# Mutating a minibinder against a Dyella G39P-domain protein

The target is the replicative helicase inhibitor G39P N-terminal domain-containing protein from Dyella.

Target sequence: MPATRLEIELLLNNLDNAMPRLLNDNQGIEFWVEFLQRADAIKEQVTLDHYEWVSTRIDEIPMKYGMVPPSCWMSV

Starting binder: MKKEAWKKFIERRFRSIYRLIKRIERYAEERGDDDLVEIVREMRETLEKFYEEVMENIDKVDPAVVFFGLKIFYMAALKVAREIKKR

Modelled complex:
Amino acid sequence: MPATRLEIELLLNNLDNAMPRLLNDNQGIEFWVEFLQRADAIKEQVTLDHYEWVSTRIDEIPMKYGMVPPSCWMSV
Amino acid sequence: MKKEAWKKFIERRFRSIYRLIKRIERYAEERGDDDLVEIVREMRETLEKFYEEVMENIDKVDPAVVFFGLKIFYMAALKVAREIKKR
């Protein structure tokens, strides 16, 4: 069953809360591998109606911590 | 850039886009829009060939070319998803 809007917000909050540990434990490209593994798990639960806004929210999370990927990575 | 981490990153990006395209394909099938189903199937098959080419040449590929190609697939997939909503 696809996640509800509320469940999605909880998943996004959990990802944000994991950021300090992800950043502490992983460097460079390895951070992005670990981050994207978790991001993809969230996207798996999202209907197409929510996919674009959830993707935007996910992309914004690393920016809050000063992690800005090359622009070619941002769209996925 | 570590070769193993780089390979895992590429595989993750392909998997994400591949799953998105497969979801759009199933959505088009459920709506009975045969023209869109064919378009999305061709997109998926093209992505599969791109993945095979990249992985067979993983030591030689330019990361920027791979990511640019994946961005094109992503933008195309979202455009199709929007078209399905209109129909």

All structures and binding outcomes here are predictions from modeled interfaces, not measurements.

## Valine in place of Arg23, tyrosine in place of Phe67

Binder Arg23 lies in helix 1 and Phe67 in helix 3. Their contacts are unknown because the starting design, the initial parent sequence, has no reliable docked position. Predicted affinity decreases. The mutant's placement is also uncertain, so no contact explains the loss.

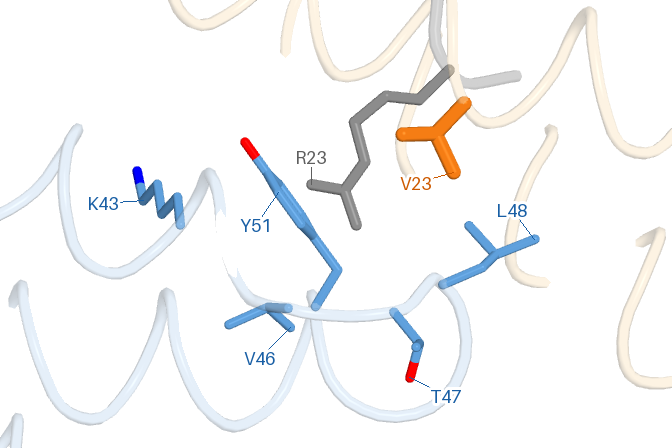
Valine in place of binder Arg23 near target Lys43, Val46 and Leu48, with the old side chain gray, the new one orange and target residues blue. Each close-up shows one of several predicted models, with close polar atoms joined by dashes; the discussion ignores those that don't recur across predictions.

## Tyrosine in place of Arg23, methionine in place of Tyr27

These binder residues sit one turn apart in helix 1, without established partners. The mutant is less likely to bind, by the model. It remains unplaced, and the two effects cannot be separated.

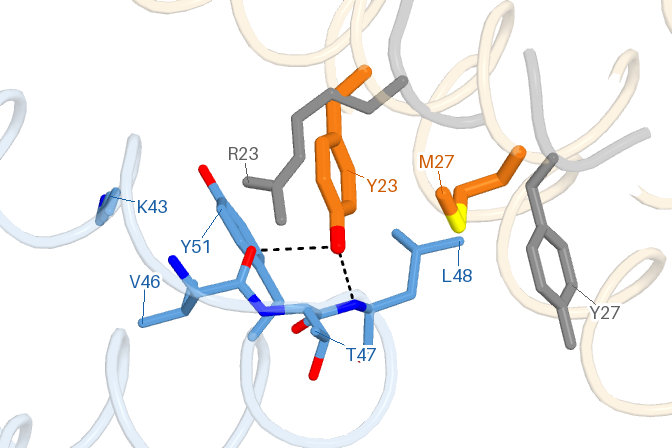
Tyrosine in place of Arg23 and methionine in place of Tyr27, near target Val46, Leu48 and Tyr51.

## Tyrosine in place of Arg12

Binder Arg12, earlier in helix 1, has no assignable contacts. Predicted affinity is essentially unchanged. The new ring lies against target Val33 and Gln37, but with no evident benefit, and the parent sequence stays.

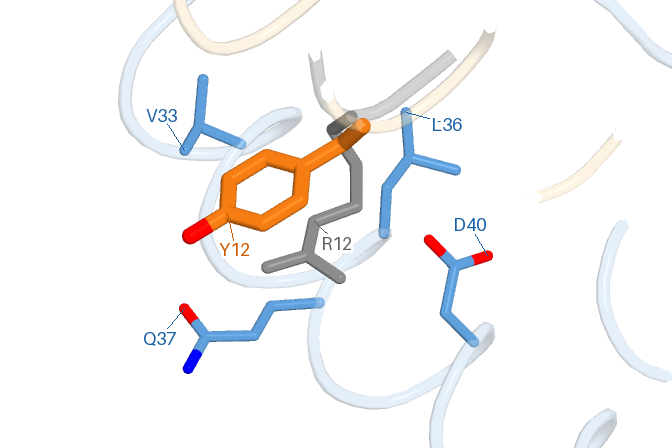
Tyrosine in place of Arg12, with target Val33 and Gln37.

## Phenylalanine in place of Ile17, glutamate in place of Arg23

Neither helix 1 residue of the binder has known partners. Predicted affinity is lower. With docking still unresolved, either the added bulk or the reversed charge could be responsible.

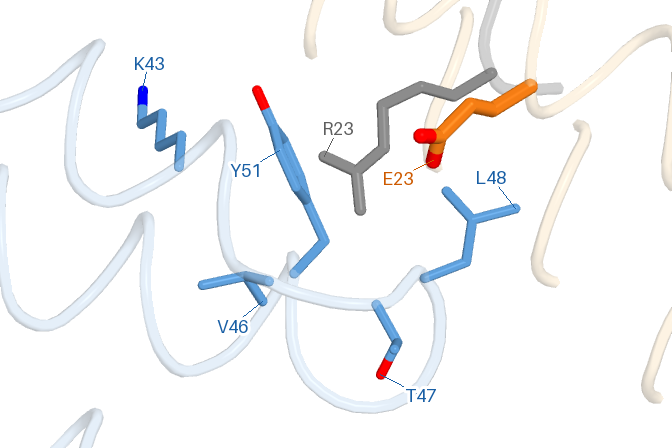
Glutamate in place of Arg23, near target Lys43, Val46 and Leu48.

## Isoleucine in place of Lys2, glutamate in place of Arg23

Binder Lys2 opens helix 1 and, like Arg23, has no defined contacts. Predicted affinity decreases, and the complex stays uncertain. Every mutant lacking Arg23 has fared worse, suggesting that the arginine matters, though it is never changed alone.

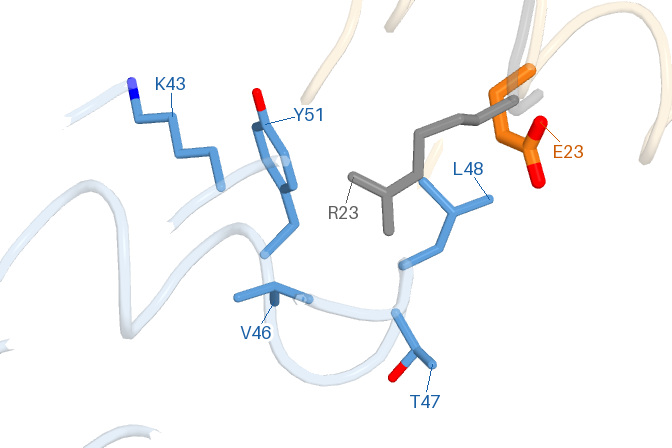
Glutamate in place of Arg23, beside target Lys43, Thr47 and Leu48.

## Asparagine in place of Arg19, tyrosine in place of Lys71

The binder gives up positive charges in helices 1 and 3, both without known partners. Predicted affinity holds steady. No dependable binding position emerges, and neither mutation is kept.

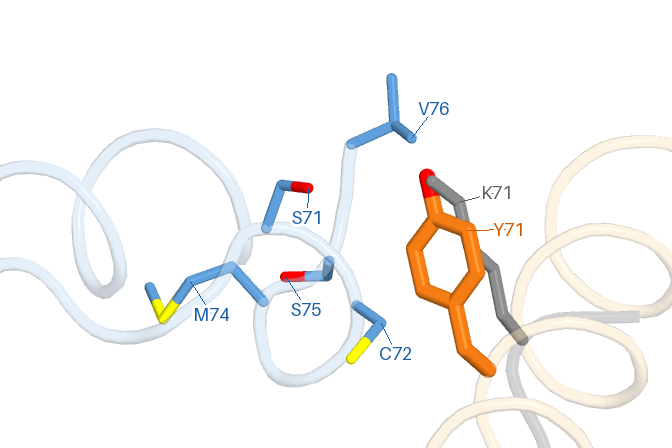
Tyrosine in place of Lys71, near target Ser71, Cys72 and Met74.

## Lysine in place of Arg12

This mutation preserves the charge of binder Arg12, whose contacts are undefined. Predicted affinity increases, and the mutant becomes the parent sequence. Lys12 rests against target Val33. Tyrosine reached that residue too, so contact alone does not explain the gain; a slimmer side chain may fit more easily.

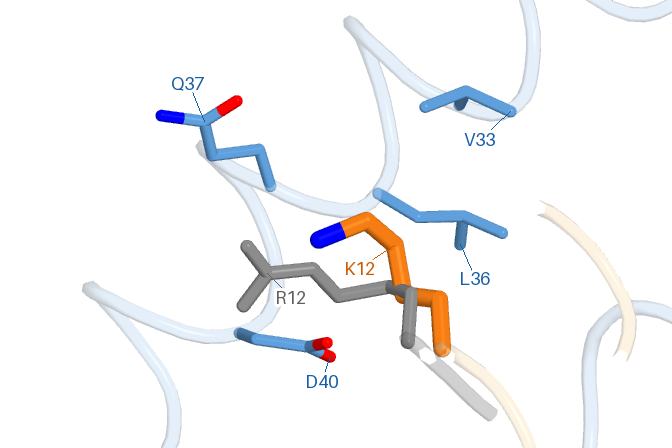
Lysine in place of Arg12, with target Val33, Leu36 and Gln37.

## Leucine in place of Arg13, valine in place of Phe67

Binder Arg13 touches target Leu36 and Val76, hydrogen-bonds to the backbone of target Trp73 and Val76, and sits near the target's positive Lys43. Binder Phe67 leans on target Cys72 and Trp73. The model finds this mutant more likely to bind, and both mutations carry forward.

Leu13 retains only target Leu36, while Val67 meets target Ser71. Binder Trp6 and Phe9 gain target Pro70, although Phe9 loses Trp73 and the contacts with target Val76 disappear. Relief of charge repulsion may contribute, but neither mutation is tested alone.

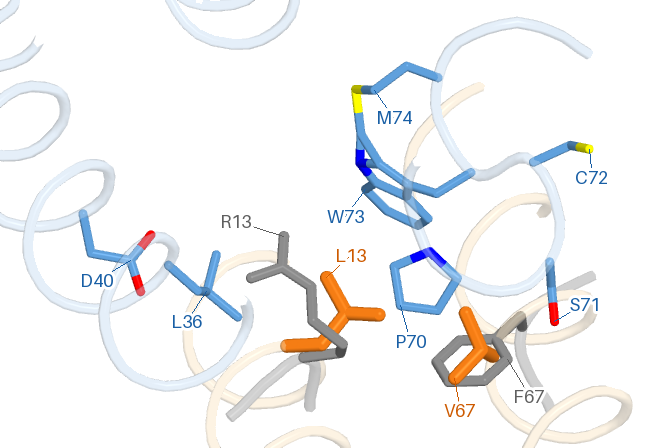
Leucine in place of Arg13 and valine in place of Phe67, with target Leu36, Ser71 and Trp73.

## Tyrosine in place of Leu13, asparagine in place of Lys71

Binder Leu13 contacts target Leu36, whereas binder Lys71 has no consistent partner. Predicted affinity increases sharply, making this the parent sequence.

Tyr13 spans target Leu36 and Pro70. Asn71 hydrogen-bonds to the backbone of target Pro70 and touches target Ser71. Binder Phe9 and Val67 now reach target Trp73, and binder Tyr74 reaches Ser71, while binder Trp6 and Val67 release Pro70 and Ser71, respectively. A broad ring and a short hydrogen-bond donor plausibly secure the Pro70 region together.

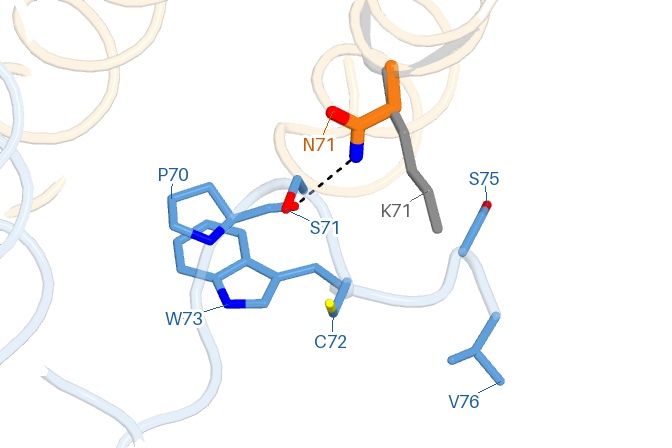
Asparagine in place of Lys71, with target Pro70, Ser71 and Trp73.

## Tyrosine in place of Lys8

Binder Lys8, in helix 1, lies against target Val33. There is no appreciable change in predicted affinity, and lysine stays. Tyrosine makes the same contact, suggesting that this position tolerates either kind of side chain.

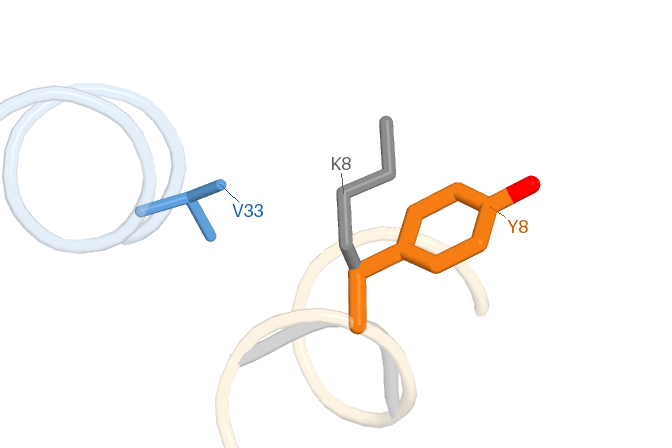
Tyrosine in place of Lys8, beside target Val33.

## Arginine in place of Leu20, methionine in place of Leu78

Binder Leu20 in helix 1 and Leu78 in helix 3 both contact target Tyr51, and Leu78 also touches target Glu52. Predicted affinity is far lower, so both leucines stay. The model can no longer place the binder reliably. Burying a charge against the target's ring could be costly, but methionine may share the blame.

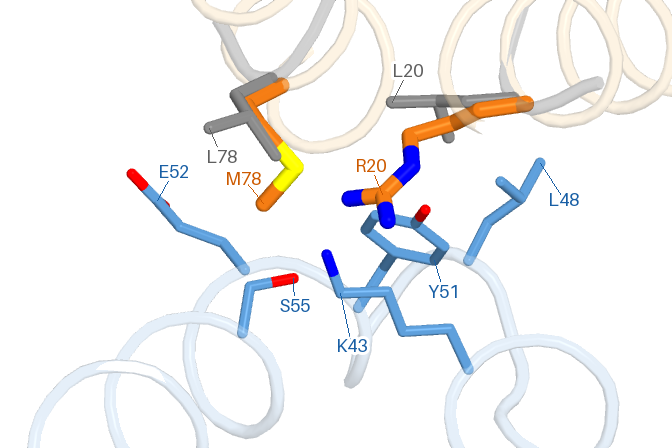
Arginine in place of Leu20 and methionine in place of Leu78, drawn on the parent's pose near target Tyr51 and Glu52.

## Methionine in place of Ala5, tyrosine in place of Ile24

Within helix 1, binder Ala5 touches target Glu30 and binder Ile24 touches target Leu48. The mutant is much less likely to bind, by the model, and is dropped. Met5 adds target Ile29 and Val33, and Tyr24 keeps Leu48, but binder Lys85 loses target Asp49. The contacts hardly explain so large a loss; extra bulk may disturb the fit.

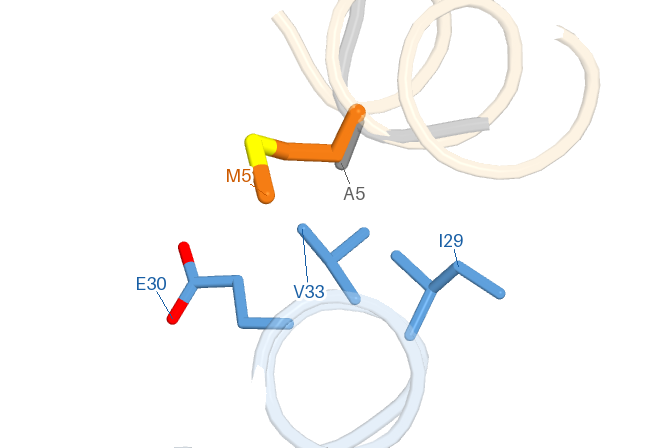
Methionine in place of Ala5, with target Ile29, Glu30 and Val33.

## Leucine in place of Phe9

From helix 1, binder Phe9 nestles among target Ile29, Trp32, Val33, Leu36, Pro70 and Trp73. Predicted affinity decreases, so phenylalanine stays. Leu9 misses Val33 and Pro70, probably filling this hydrophobic pocket less completely. Binder Ala5 gains target Ile29 and binder Lys12 hydrogen-bonds to target Gln37, without making up the difference.

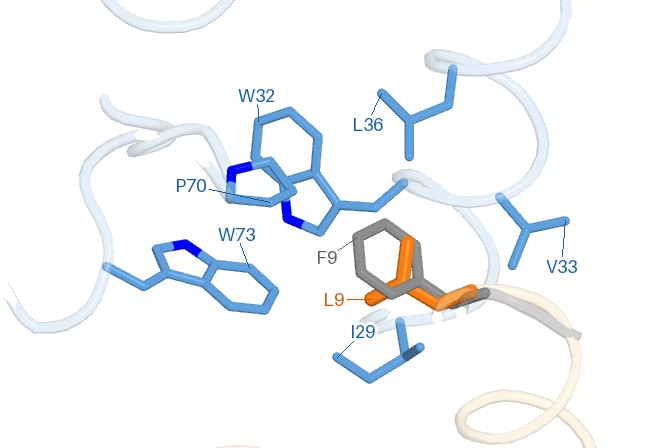
Leucine in place of Phe9, among target Trp32, Val33, Pro70 and Trp73.

## Leucine in place of Ala5, threonine in place of Ser16

Binder Ala5 contacts target Glu30, and binder Ser16, midway along helix 1, hydrogen-bonds to target Asp40. Predicted affinity is higher, and this becomes the parent sequence.

Leu5 trades Glu30 for target Ile29, a more natural hydrophobic partner. Thr16 keeps the hydrogen bond and adds packing against Asp40, presumably through its methyl group. Binder Ile84 gains target Asp49, while binder Tyr74 leaves target Ser71. Either mutation could account for the improvement.

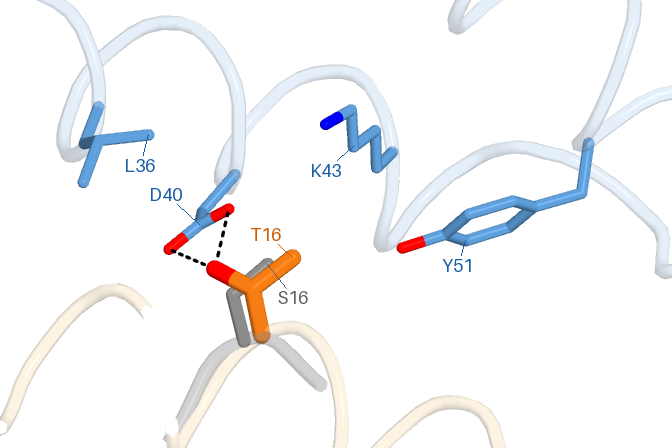
Threonine in place of Ser16, with target Asp40 and Lys43.

## Lysine in place of Ala64, valine in place of Lys85

At opposite ends of helix 3, binder Ala64 touches target Met74 and binder Lys85 touches target Asp49. Predicted affinity decreases, and the parent sequence stands. Lys64 finds no lasting partner. Val85 still meets Asp49, but binder Ile84 no longer does. Lost packing and the removal of a positive charge beside an acid may both count.

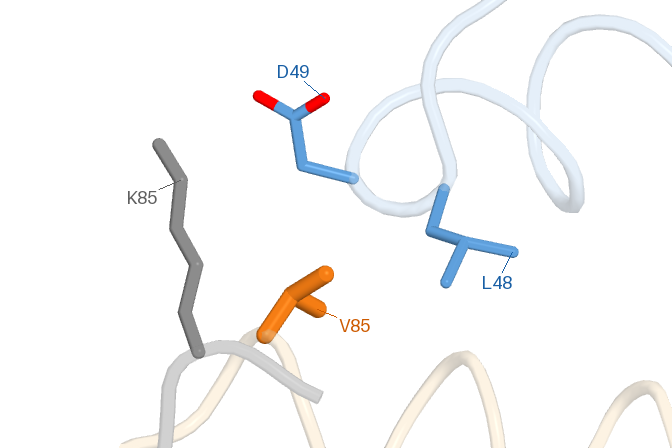
Valine in place of Lys85, beside target Leu48 and Asp49.

## Leucine in place of Tyr13, glutamate in place of Phe68

Binder Tyr13 bridges target Leu36 and Pro70, while binder Phe68, in helix 3, covers target Met74. Predicted affinity decreases steeply, and neither mutation is retained. Leu13 only grazes Leu36, Glu68 exchanges Met74 for a hydrogen bond to the backbone of target Ser75, and binder Ile84 loses target Asp49. That bond seems poor compensation for two aromatic rings.

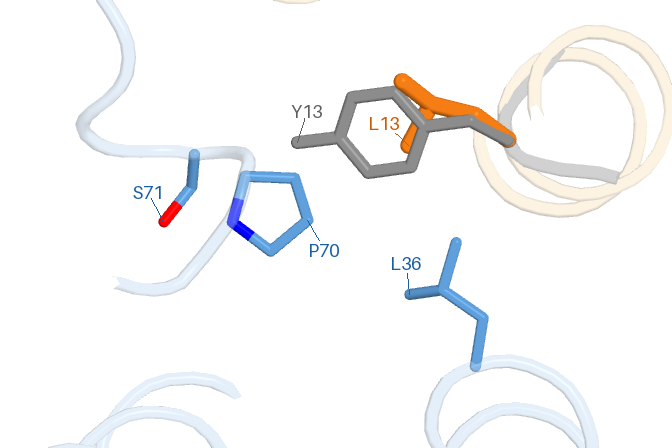
Leucine in place of Tyr13, with target Leu36 and Pro70.

## Tyrosine in place of Phe9, leucine in place of Phe68

Binder Phe9 occupies the pocket beside target Trp32, and binder Phe68 rests on target Met74. By the model, this mutant is less likely to bind, and it is set aside.

Leu68 keeps Met74, but Tyr9 and binder Val67 lose target Trp73, and binder Tyr13 loses target Leu36 and Pro70. Binder Trp6 and Val67 pick up Pro70, and binder Lys12 picks up Leu36. The added hydroxyl may unsettle the pocket, although Leu68 could also contribute.

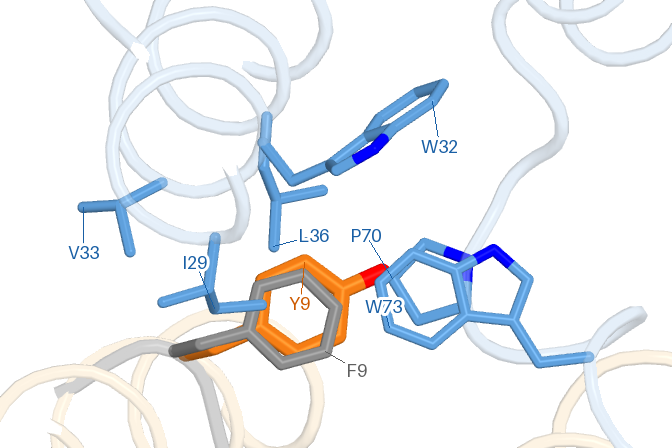
Tyrosine in place of Phe9, among target Trp32, Leu36, Pro70 and Trp73.

## Arginine in place of Ile24, methionine in place of Leu78

Binder Ile24 lies against target Leu48, and binder Leu78 against target Tyr51 and Glu52. Predicted affinity is much lower, with no trustworthy docked position, so the parent sequence remains. Both mutants containing Met78 also put arginine at a hydrophobic contact, leaving the cause unresolved.

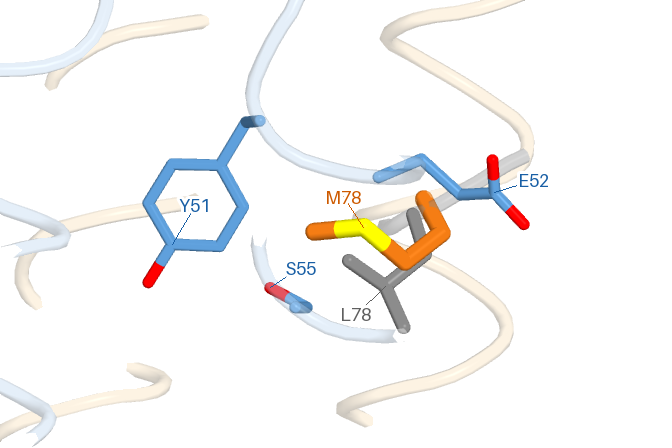
Methionine in place of Leu78, drawn on the parent's pose near target Tyr51, Glu52 and Ser55.

## The resulting binder and what the target favors

The best design carries Leu5, Lys12, Tyr13, Thr16, Val67 and Asn71. Its predicted affinity is far higher than the starting binder's, and its interface is modeled with confidence.

Final binder: MKKELWKKFIEKYFRTIYRLIKRIERYAEERGDDDLVEIVREMRETLEKFYEEVMENIDKVDPAVVVFGLNIFYMAALKVAREIKKR

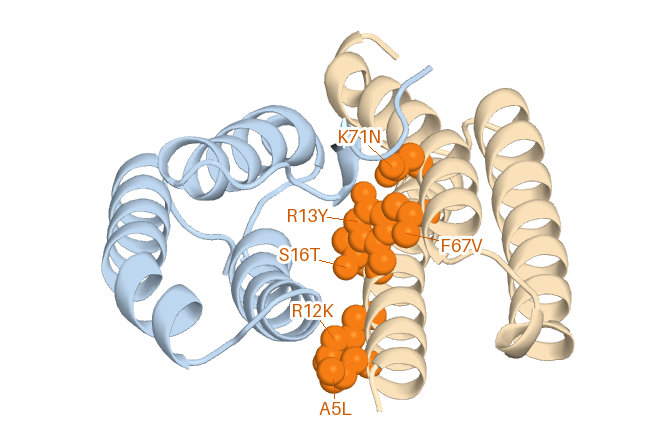
The whole final complex, with the target pale blue, the binder pale orange and side chains that differ from the start as orange spheres.

The predictions favor hydrophobic packing from binder helices 1 and 3. Phenylalanine suits binder position 9, in the pocket around target Trp32, and lysine suits position 12, beside target Val33. Evidence from paired mutations supports leucine at binder position 5 against target Ile29, tyrosine at 13 across target Leu36 and Pro70, and valine at 67 against target Trp73. It also supports keeping binder Ala64 and Phe68 on target Met74, Leu20 and Leu78 on target Tyr51, and Ile24 on target Leu48.

Polar contacts complete the modeled interface. Short hydrogen-bond donors fit binder positions 16 and 71, facing target Asp40 and the Pro70 backbone. Binder Arg23 bonds to the backbone of target Lys43 and Val46, binder Arg19 forms a salt bridge with target Glu44, and binder Lys85 lies beside target Asp49.

The predictions disfavor shrinking binder Phe9. Less certainly, they argue against replacing Arg23, keeping a positive charge at position 13 near target Lys43, or adding charges at the binder's nonpolar contact positions 20, 24, 64 and 68.